How does a binder grip a patch of protein where oily side chains lie among hydroxyls, charges and exposed backbone? It has to cover the hydrophobic parts while offering the polar groups partners as good as the water they give up. The UPF0102 protein SAMN04487894_10147 from Bacteroidota poses this problem across a surface of strands, loops and neighbouring helices, and the binder here is a nanobody. All structures and outcomes below are computed, and none has been checked by experiment.

Target sequence: MGTHNQLGKQGEQLAAAYLAQEHYTILFRNWRYSHYEIDIIATKSNKLHFVEVKTRSSNRSGYPEESVTKRKFRYLQQAADEFLCQYPGHYRIQYDILSITIEAGRPPEYFLIEDVFL

Starting nanobody: QVQLVESGGGLVQAGGSLRLSCAASGSTSGLHAMGWYRQAPGKQRELVAAIFSGGMTSYGDFVKGRFTISRGNAKNTVYLQMNSLSVEDTAVYYCAAIILAPNGKFNEYWGQGTQVTVSS

In silico complex, binder last:
Amino acid sequence: MGTHNQLGKQGEQLAAAYLAQEHYTILFRNWRYSHYEIDIIATKSNKLHFVEVKTRSSNRSGYPEESVTKRKFRYLQQAADEFLCQYPGHYRIQYDILSITIEAGRPPEYFLIEDVFL
Amino acid sequence: QVQLVESGGGLVQAGGSLRLSCAASGSTSGLHAMGWYRQAPGKQRELVAAIFSGGMTSYGDFVKGRFTISRGNAKNTVYLQMNSLSVEDTAVYYCAAIILAPNGKFNEYWGQGTQVTVSS
Repeated sequence: MGTHNQLGKQGEQLAAAYLAQEHYTILFRNWRYSHYEIDIIATKSNKLHFVEVKTRSSNRSGYPEESVTKRKFRYLQQAADEFLCQYPGHYRIQYDILSITIEAGRPPEYFLIEDVFL
Repeated sequence: QVQLVESGGGLVQAGGSLRLSCAASGSTSGLHAMGWYRQAPGKQRELVAAIFSGGMTSYGDFVKGRFTISRGNAKNTVYLQMNSLSVEDTAVYYCAAIILAPNGKFNEYWGQGTQVTVSS
């Protein structure tokens, strides 16, 4: 298990704790079906949130928005559509990106990008 | 309104097993999911297990196959079978119910919690 695998696992745990602190109720972590993956599916403010988690180290500069490509966001939408087919209903939905920066010797930094669209 | 009553908590030795149950009563039409969440002192409440109306389940990463959620067919009841318990599993365990209303709103209901204490 390499260092980047540990960073990703740490990021997913931090994301779950952060969202719980922000009054999300988490329904799924690492939802998978066929080739689709969704990091977190949760409820808040009468909406179903599909959340993509991005974790990075501060030893490289990066932009939270830079890792959200139209292609990657389209994949999140397709995965969400599959989830909604399996759990039909009249949903109000929202797509969010949670960026987490993990630096040695500092608390984690969180940046939540809400209501992402193409 | 929905009322949730948990039972089955208690004191158990490490390596032991417990079975929690939660019964939902009241206005349960539209019940979308039921599940278990836990909170240890000083920590945030975290997902243990959830079961959806279609039967799909979700587990927290720390469960690692030790716990199994199931639903009673004749009742609005869910069970959590907890095996291979360790002291890190000591927490208050809360039952939750998620109702999807016809207008797309999610209504969340929470039980009062049941204490699980694992002794070494």

Residues are numbered sequentially along each chain, without an antibody numbering scheme. In the starting model, the binder's CDR2 residues F52, M56 and S58 cover a patch formed by target L27, F28 and Y87. From the framework, Y37 hydrogen-bonds to the backbone of target I26, Q44 rests on target Q21, and D61 forms a salt bridge with target R29. CDR3 lies across the region around target T25, T43, N46 and Y91. Each mutant is made from the best design so far and compared with it.

The first mutant carries G104R in CDR3, where the glycine only grazes target N46, H90 and R92. Predicted binding is reduced, and the model cannot place the mutant reliably. Glycine needs little room and allows unusual backbone angles, and arginine may forfeit either advantage. G104 stays.

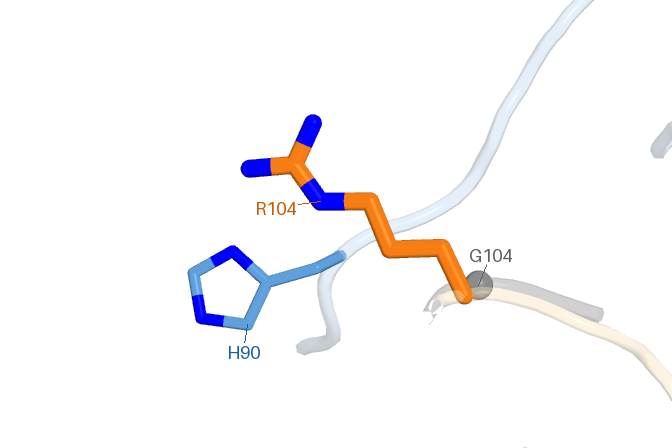
G104R beside target H90, with the old side chain in gray, the new one in orange and target residues in blue. These views use one predicted model apiece and draw its polar contacts as dashes; the discussion ignores those that don't recur across predictions.

E108L changes a CDR3 glutamate that hydrogen-bonds to target T25 and T43 and also lies against T25. This edit sharply reduces predicted binding. No dependable pose emerges, but leucine's side chain cannot accept hydrogen bonds, so it probably leaves the threonine hydroxyls without a partner. The glutamate is kept.

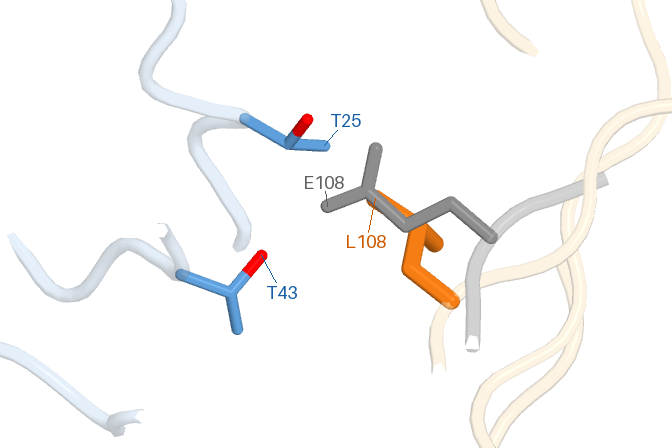
E108L with target T25 and T43.

G104N puts a compact amide in place of the glycine that skims target N46, H90 and R92. Predicted binding is reduced, so the starting design stands. The mutant's placement is uncertain, but since asparagine is neutral, charge alone is unlikely to explain the trouble at this position.

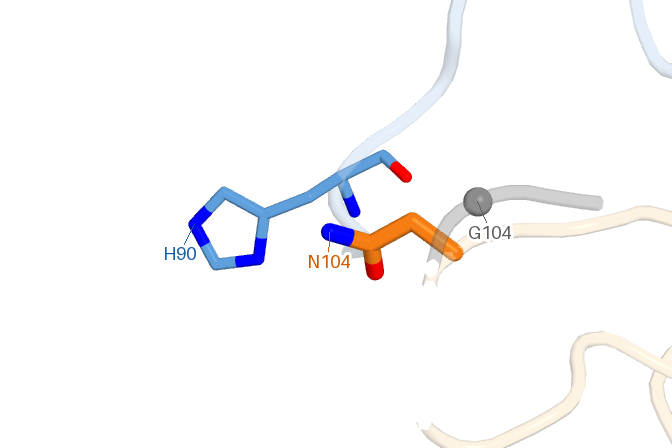
G104N near target H90.

K105D reverses the charge of a CDR3 residue that rests against target N46. Predicted binding is improved, and the edit is carried forward. The aspartate keeps the N46 contact and forms a salt bridge with target R92. Its neighbours gain backbone-to-backbone hydrogen bonds, binder G104 with target R92 and binder F106 with target N46. Removing a positive charge near the arginine may let the loop settle closer, and this could matter more than the salt bridge itself.

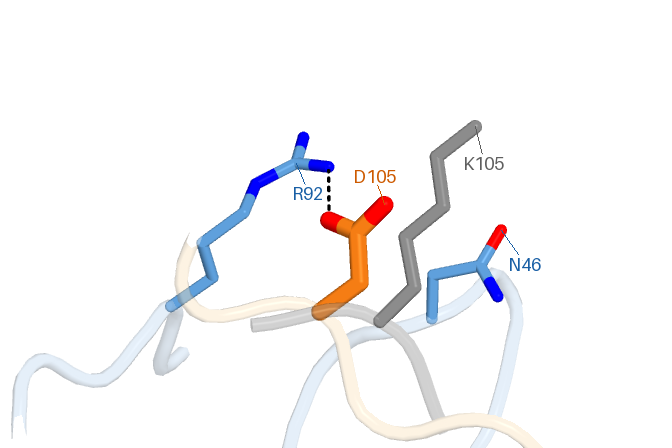
K105D with target N46 and R92.

G104Q alters the glycine in its new setting, with its backbone bonded to that of target R92. The result is a large reduction in predicted binding. The model finds no convincing arrangement, and a plausible reading is that a side chain obstructs the close approach of the two backbones. The edit is dropped.

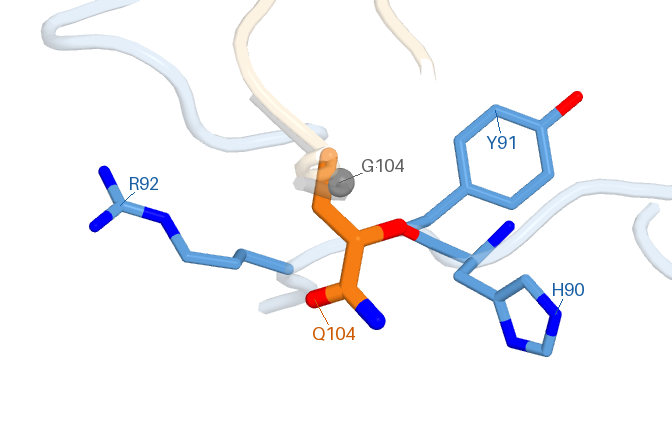
G104Q alongside target H90, Y91 and R92.

In F106H, the edited CDR3 residue is a phenylalanine that sits against target T43, K47, L48 and Y91 while its backbone bonds to target N46. Predicted binding is greatly reduced, and F106 remains. With no trustworthy pose, the reason has to be inferred: histidine is also a flat ring, but its polar nitrogens are costly to bury on a largely nonpolar surface.

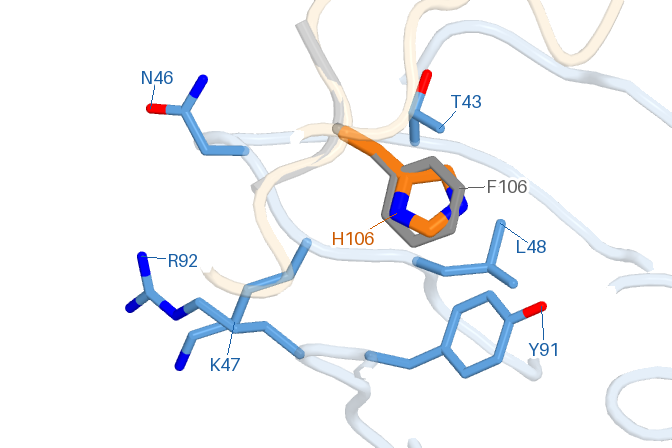
F106H laid onto the earlier design's pose, among target T43, N46, K47, L48, Y91 and R92.

G104M brings a flexible, nonpolar side chain to the glycine paired with the backbone of target R92. Predicted binding is strongly reduced, and the complex has no well-defined geometry. Charged, polar and hydrophobic replacements have all lost to glycine, which suggests a limit set by space or backbone shape. The design keeps G104.

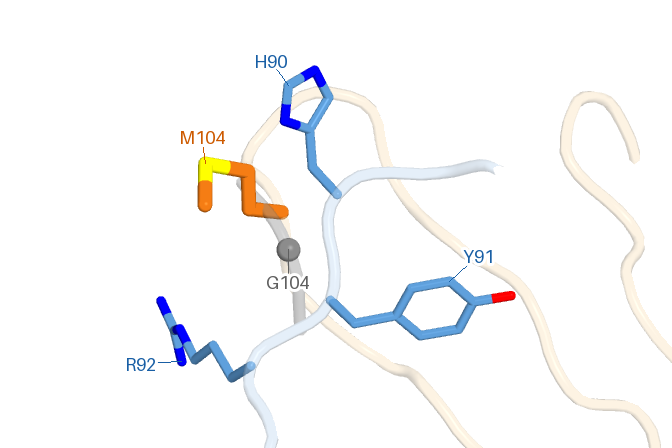
G104M with target H90, Y91 and R92.

F106L substitutes a branched aliphatic side chain for the ring that contacts target T43, K47, L48 and Y91. This improves predicted binding, and the mutant becomes the best design so far. Leucine gives up K47 but holds T43, L48 and Y91, along with the backbone bonds to N46. Elsewhere, binder H32 now meets target Y91, and binder L100 reaches target G89. Taken with the histidine result, this suggests that the site needs hydrophobicity more than a ring, and that a smaller group lets nearby residues seat better.

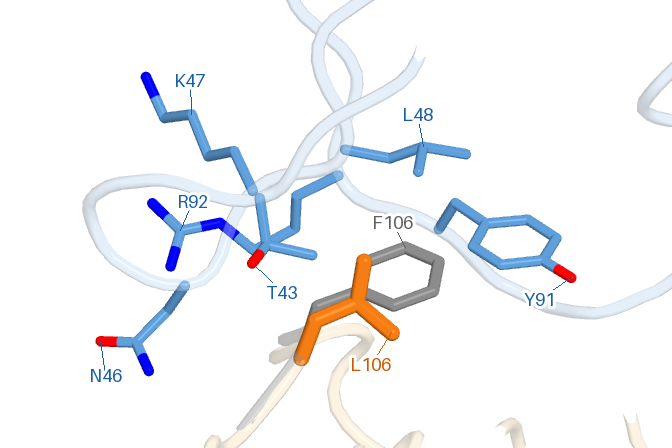
F106L among target T43, N46, K47, L48, Y91 and R92.

E108N exchanges the glutamate bonded to target T25 and T43 for a shorter, neutral amide. Predicted binding is reduced by a wide margin, and the edit is set aside. The mutant has no reliable pose. Asparagine can form hydrogen bonds, so polarity alone seems insufficient, and what it lacks could be reach, charge or both.

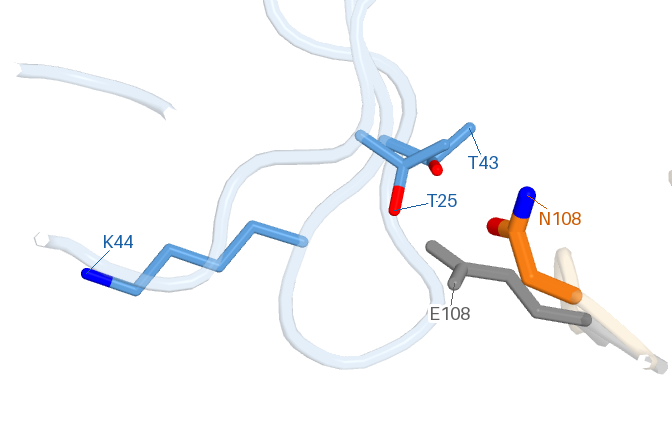
E108N overlaid on the earlier design's pose, with target T25, T43 and K44.

L100T edits a CDR3 leucine that leans on target G89 and Y91. Here predicted binding is much reduced. Threonine still touches Y91 but no longer reaches G89, and being shorter and more polar, it probably covers this target loop less well. Leucine stays.

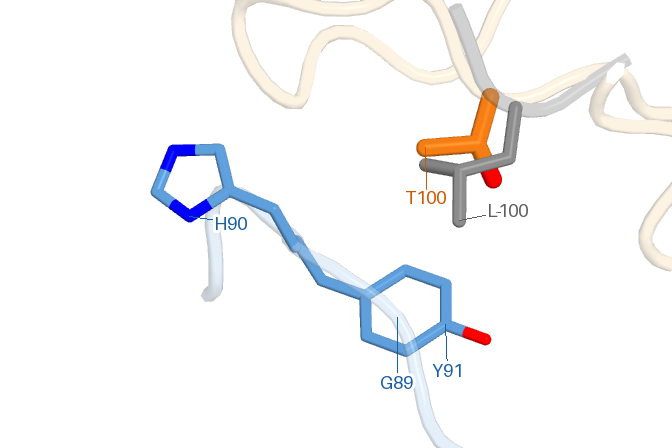
L100T next to target G89, H90 and Y91.

G54N adds a side chain in CDR2, at a glycine with no consistent target contact. Predicted binding is improved, and N54 joins the design. The asparagine hydrogen-bonds to the backbone of target Q86 and lies against target Y87. It appears to extend the interface into free space, a reminder that each glycine has to be judged by its own surroundings.

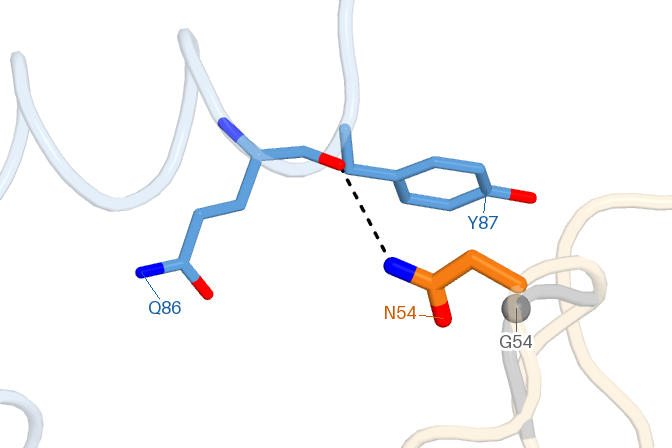
G54N with target Q86 and Y87.

E108D keeps the charge of the glutamate that bonds to target T25 and T43 but shortens it by one methylene. Predicted binding is heavily reduced, so E108 is retained. The model gives no secure placement. Because leucine, asparagine and aspartate all fall short, the likely requirement is a hydrogen-bond acceptor held far enough out to meet the threonines.

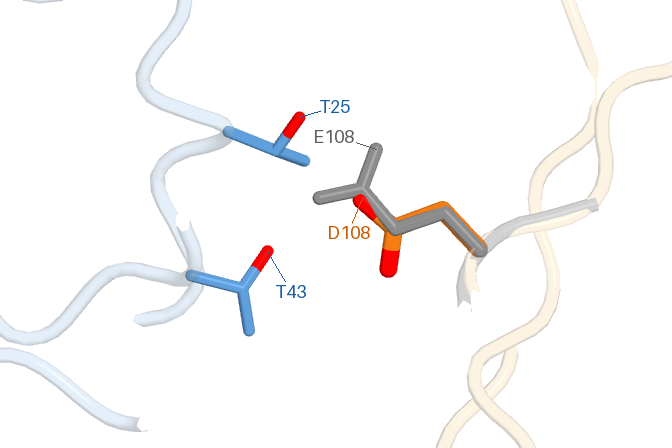
E108D superimposed on the earlier design's pose, with target T25 and T43.

H32W enlarges a CDR1 residue that at this stage touches target Y87 and Y91 and hydrogen-bonds to Y87 through its backbone. The edit improves predicted binding and is adopted. Tryptophan loses the Y87 contacts, but it spans target L27 and Y91 and forms a hydrogen bond with Y91. Its broad ring probably buries more nonpolar surface while still offering a polar partner to the tyrosine.

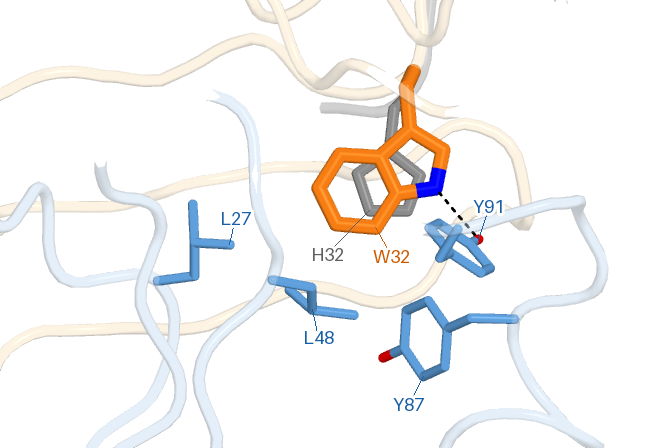
H32W among target L27, L48, Y87 and Y91.

N107T replaces a CDR3 asparagine that hydrogen-bonds to target N46. Predicted binding is essentially unchanged, and the design keeps N107. Threonine makes only glancing contact with N46, so the lost bond seems to be worth little, perhaps because water can stand in for it.

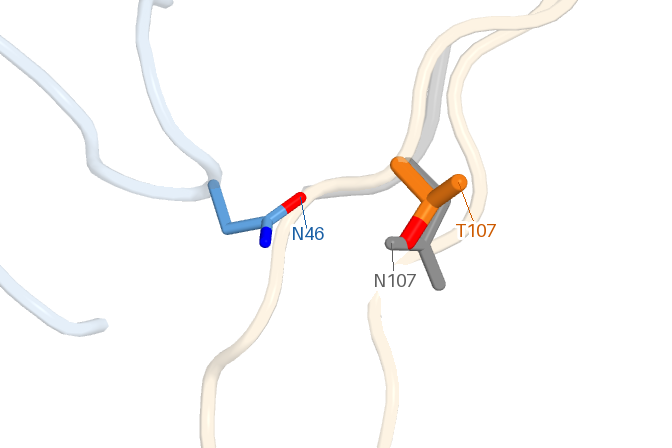
N107T beside target N46.

P102A removes the ring of a CDR3 proline that just brushes target H90. It makes no appreciable difference to predicted binding. Alanine's contact with H90 is equally faint, and the loop apparently does not depend on proline's rigidity. P102 stays.

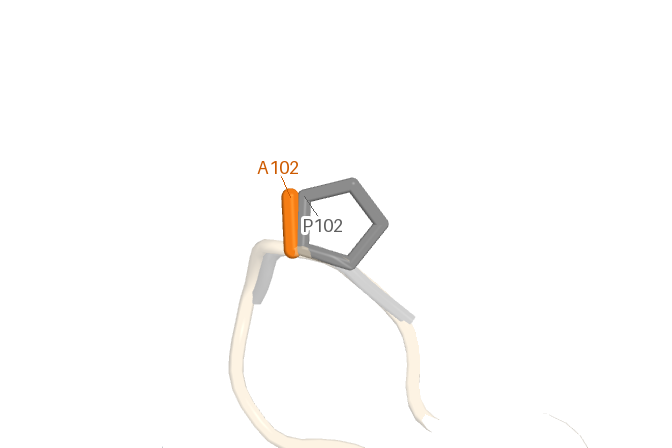
P102A, with no target residue close enough to be drawn.

D105Y swaps in a neutral aromatic residue for the aspartate that contacts target N46 and forms a salt bridge with target R92. Predicted binding is about the same, so D105 remains. Tyrosine lies against both N46 and R92, and this packing may make up for the salt bridge. It is also possible that the earlier gain came mostly from removing lysine.

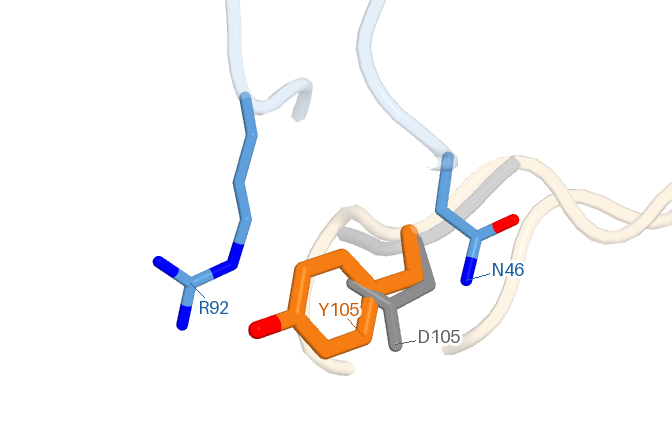
D105Y with target N46 and R92.

The best design overall combines H32W, G54N, K105D and F106L. Its predicted binding is greatly improved over the start, and its interface is modelled with confidence.

Final nanobody: QVQLVESGGGLVQAGGSLRLSCAASGSTSGLWAMGWYRQAPGKQRELVAAIFSNGMTSYGDFVKGRFTISRGNAKNTVYLQMNSLSVEDTAVYYCAAIILAPNGDLNEYWGQGTQVTVSS

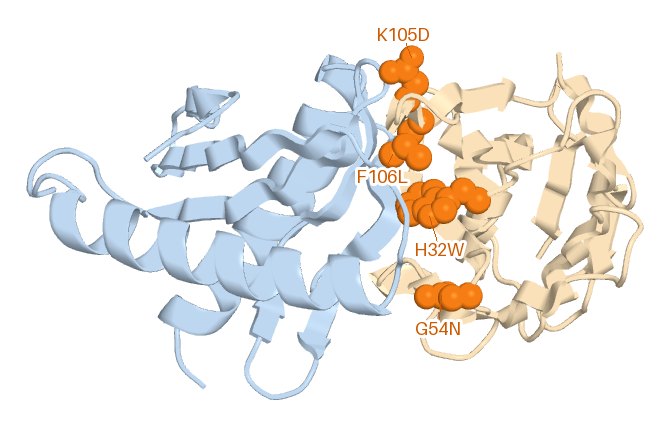
The whole final complex, with the target in pale blue, the binder in pale orange and the side chains that differ from the start as orange spheres.

For this target, the predictions favor a CDR3 that fits closely, with glycine at binder position 104 against the backbone of target R92 and glutamate at 108 reaching target T25 and T43. They favor hydrophobic cover around target Y91, supplied by leucines at binder positions 100 and 106 and tryptophan at 32, together with asparagine at 54 to meet target Q86 and Y87. Binder position 105 takes aspartate or tyrosine about equally, while 102 tolerates alanine and 107 threonine. Binder Y37, Q44, F52, M56, S58, D61 and W110 also contact the target in the model, though no edit tests their importance. The things to avoid, by these predictions, are a side chain at 104, a shorter or nonpolar residue at 108, polar replacements at 100 or 106, and lysine at 105 beside the target's arginine.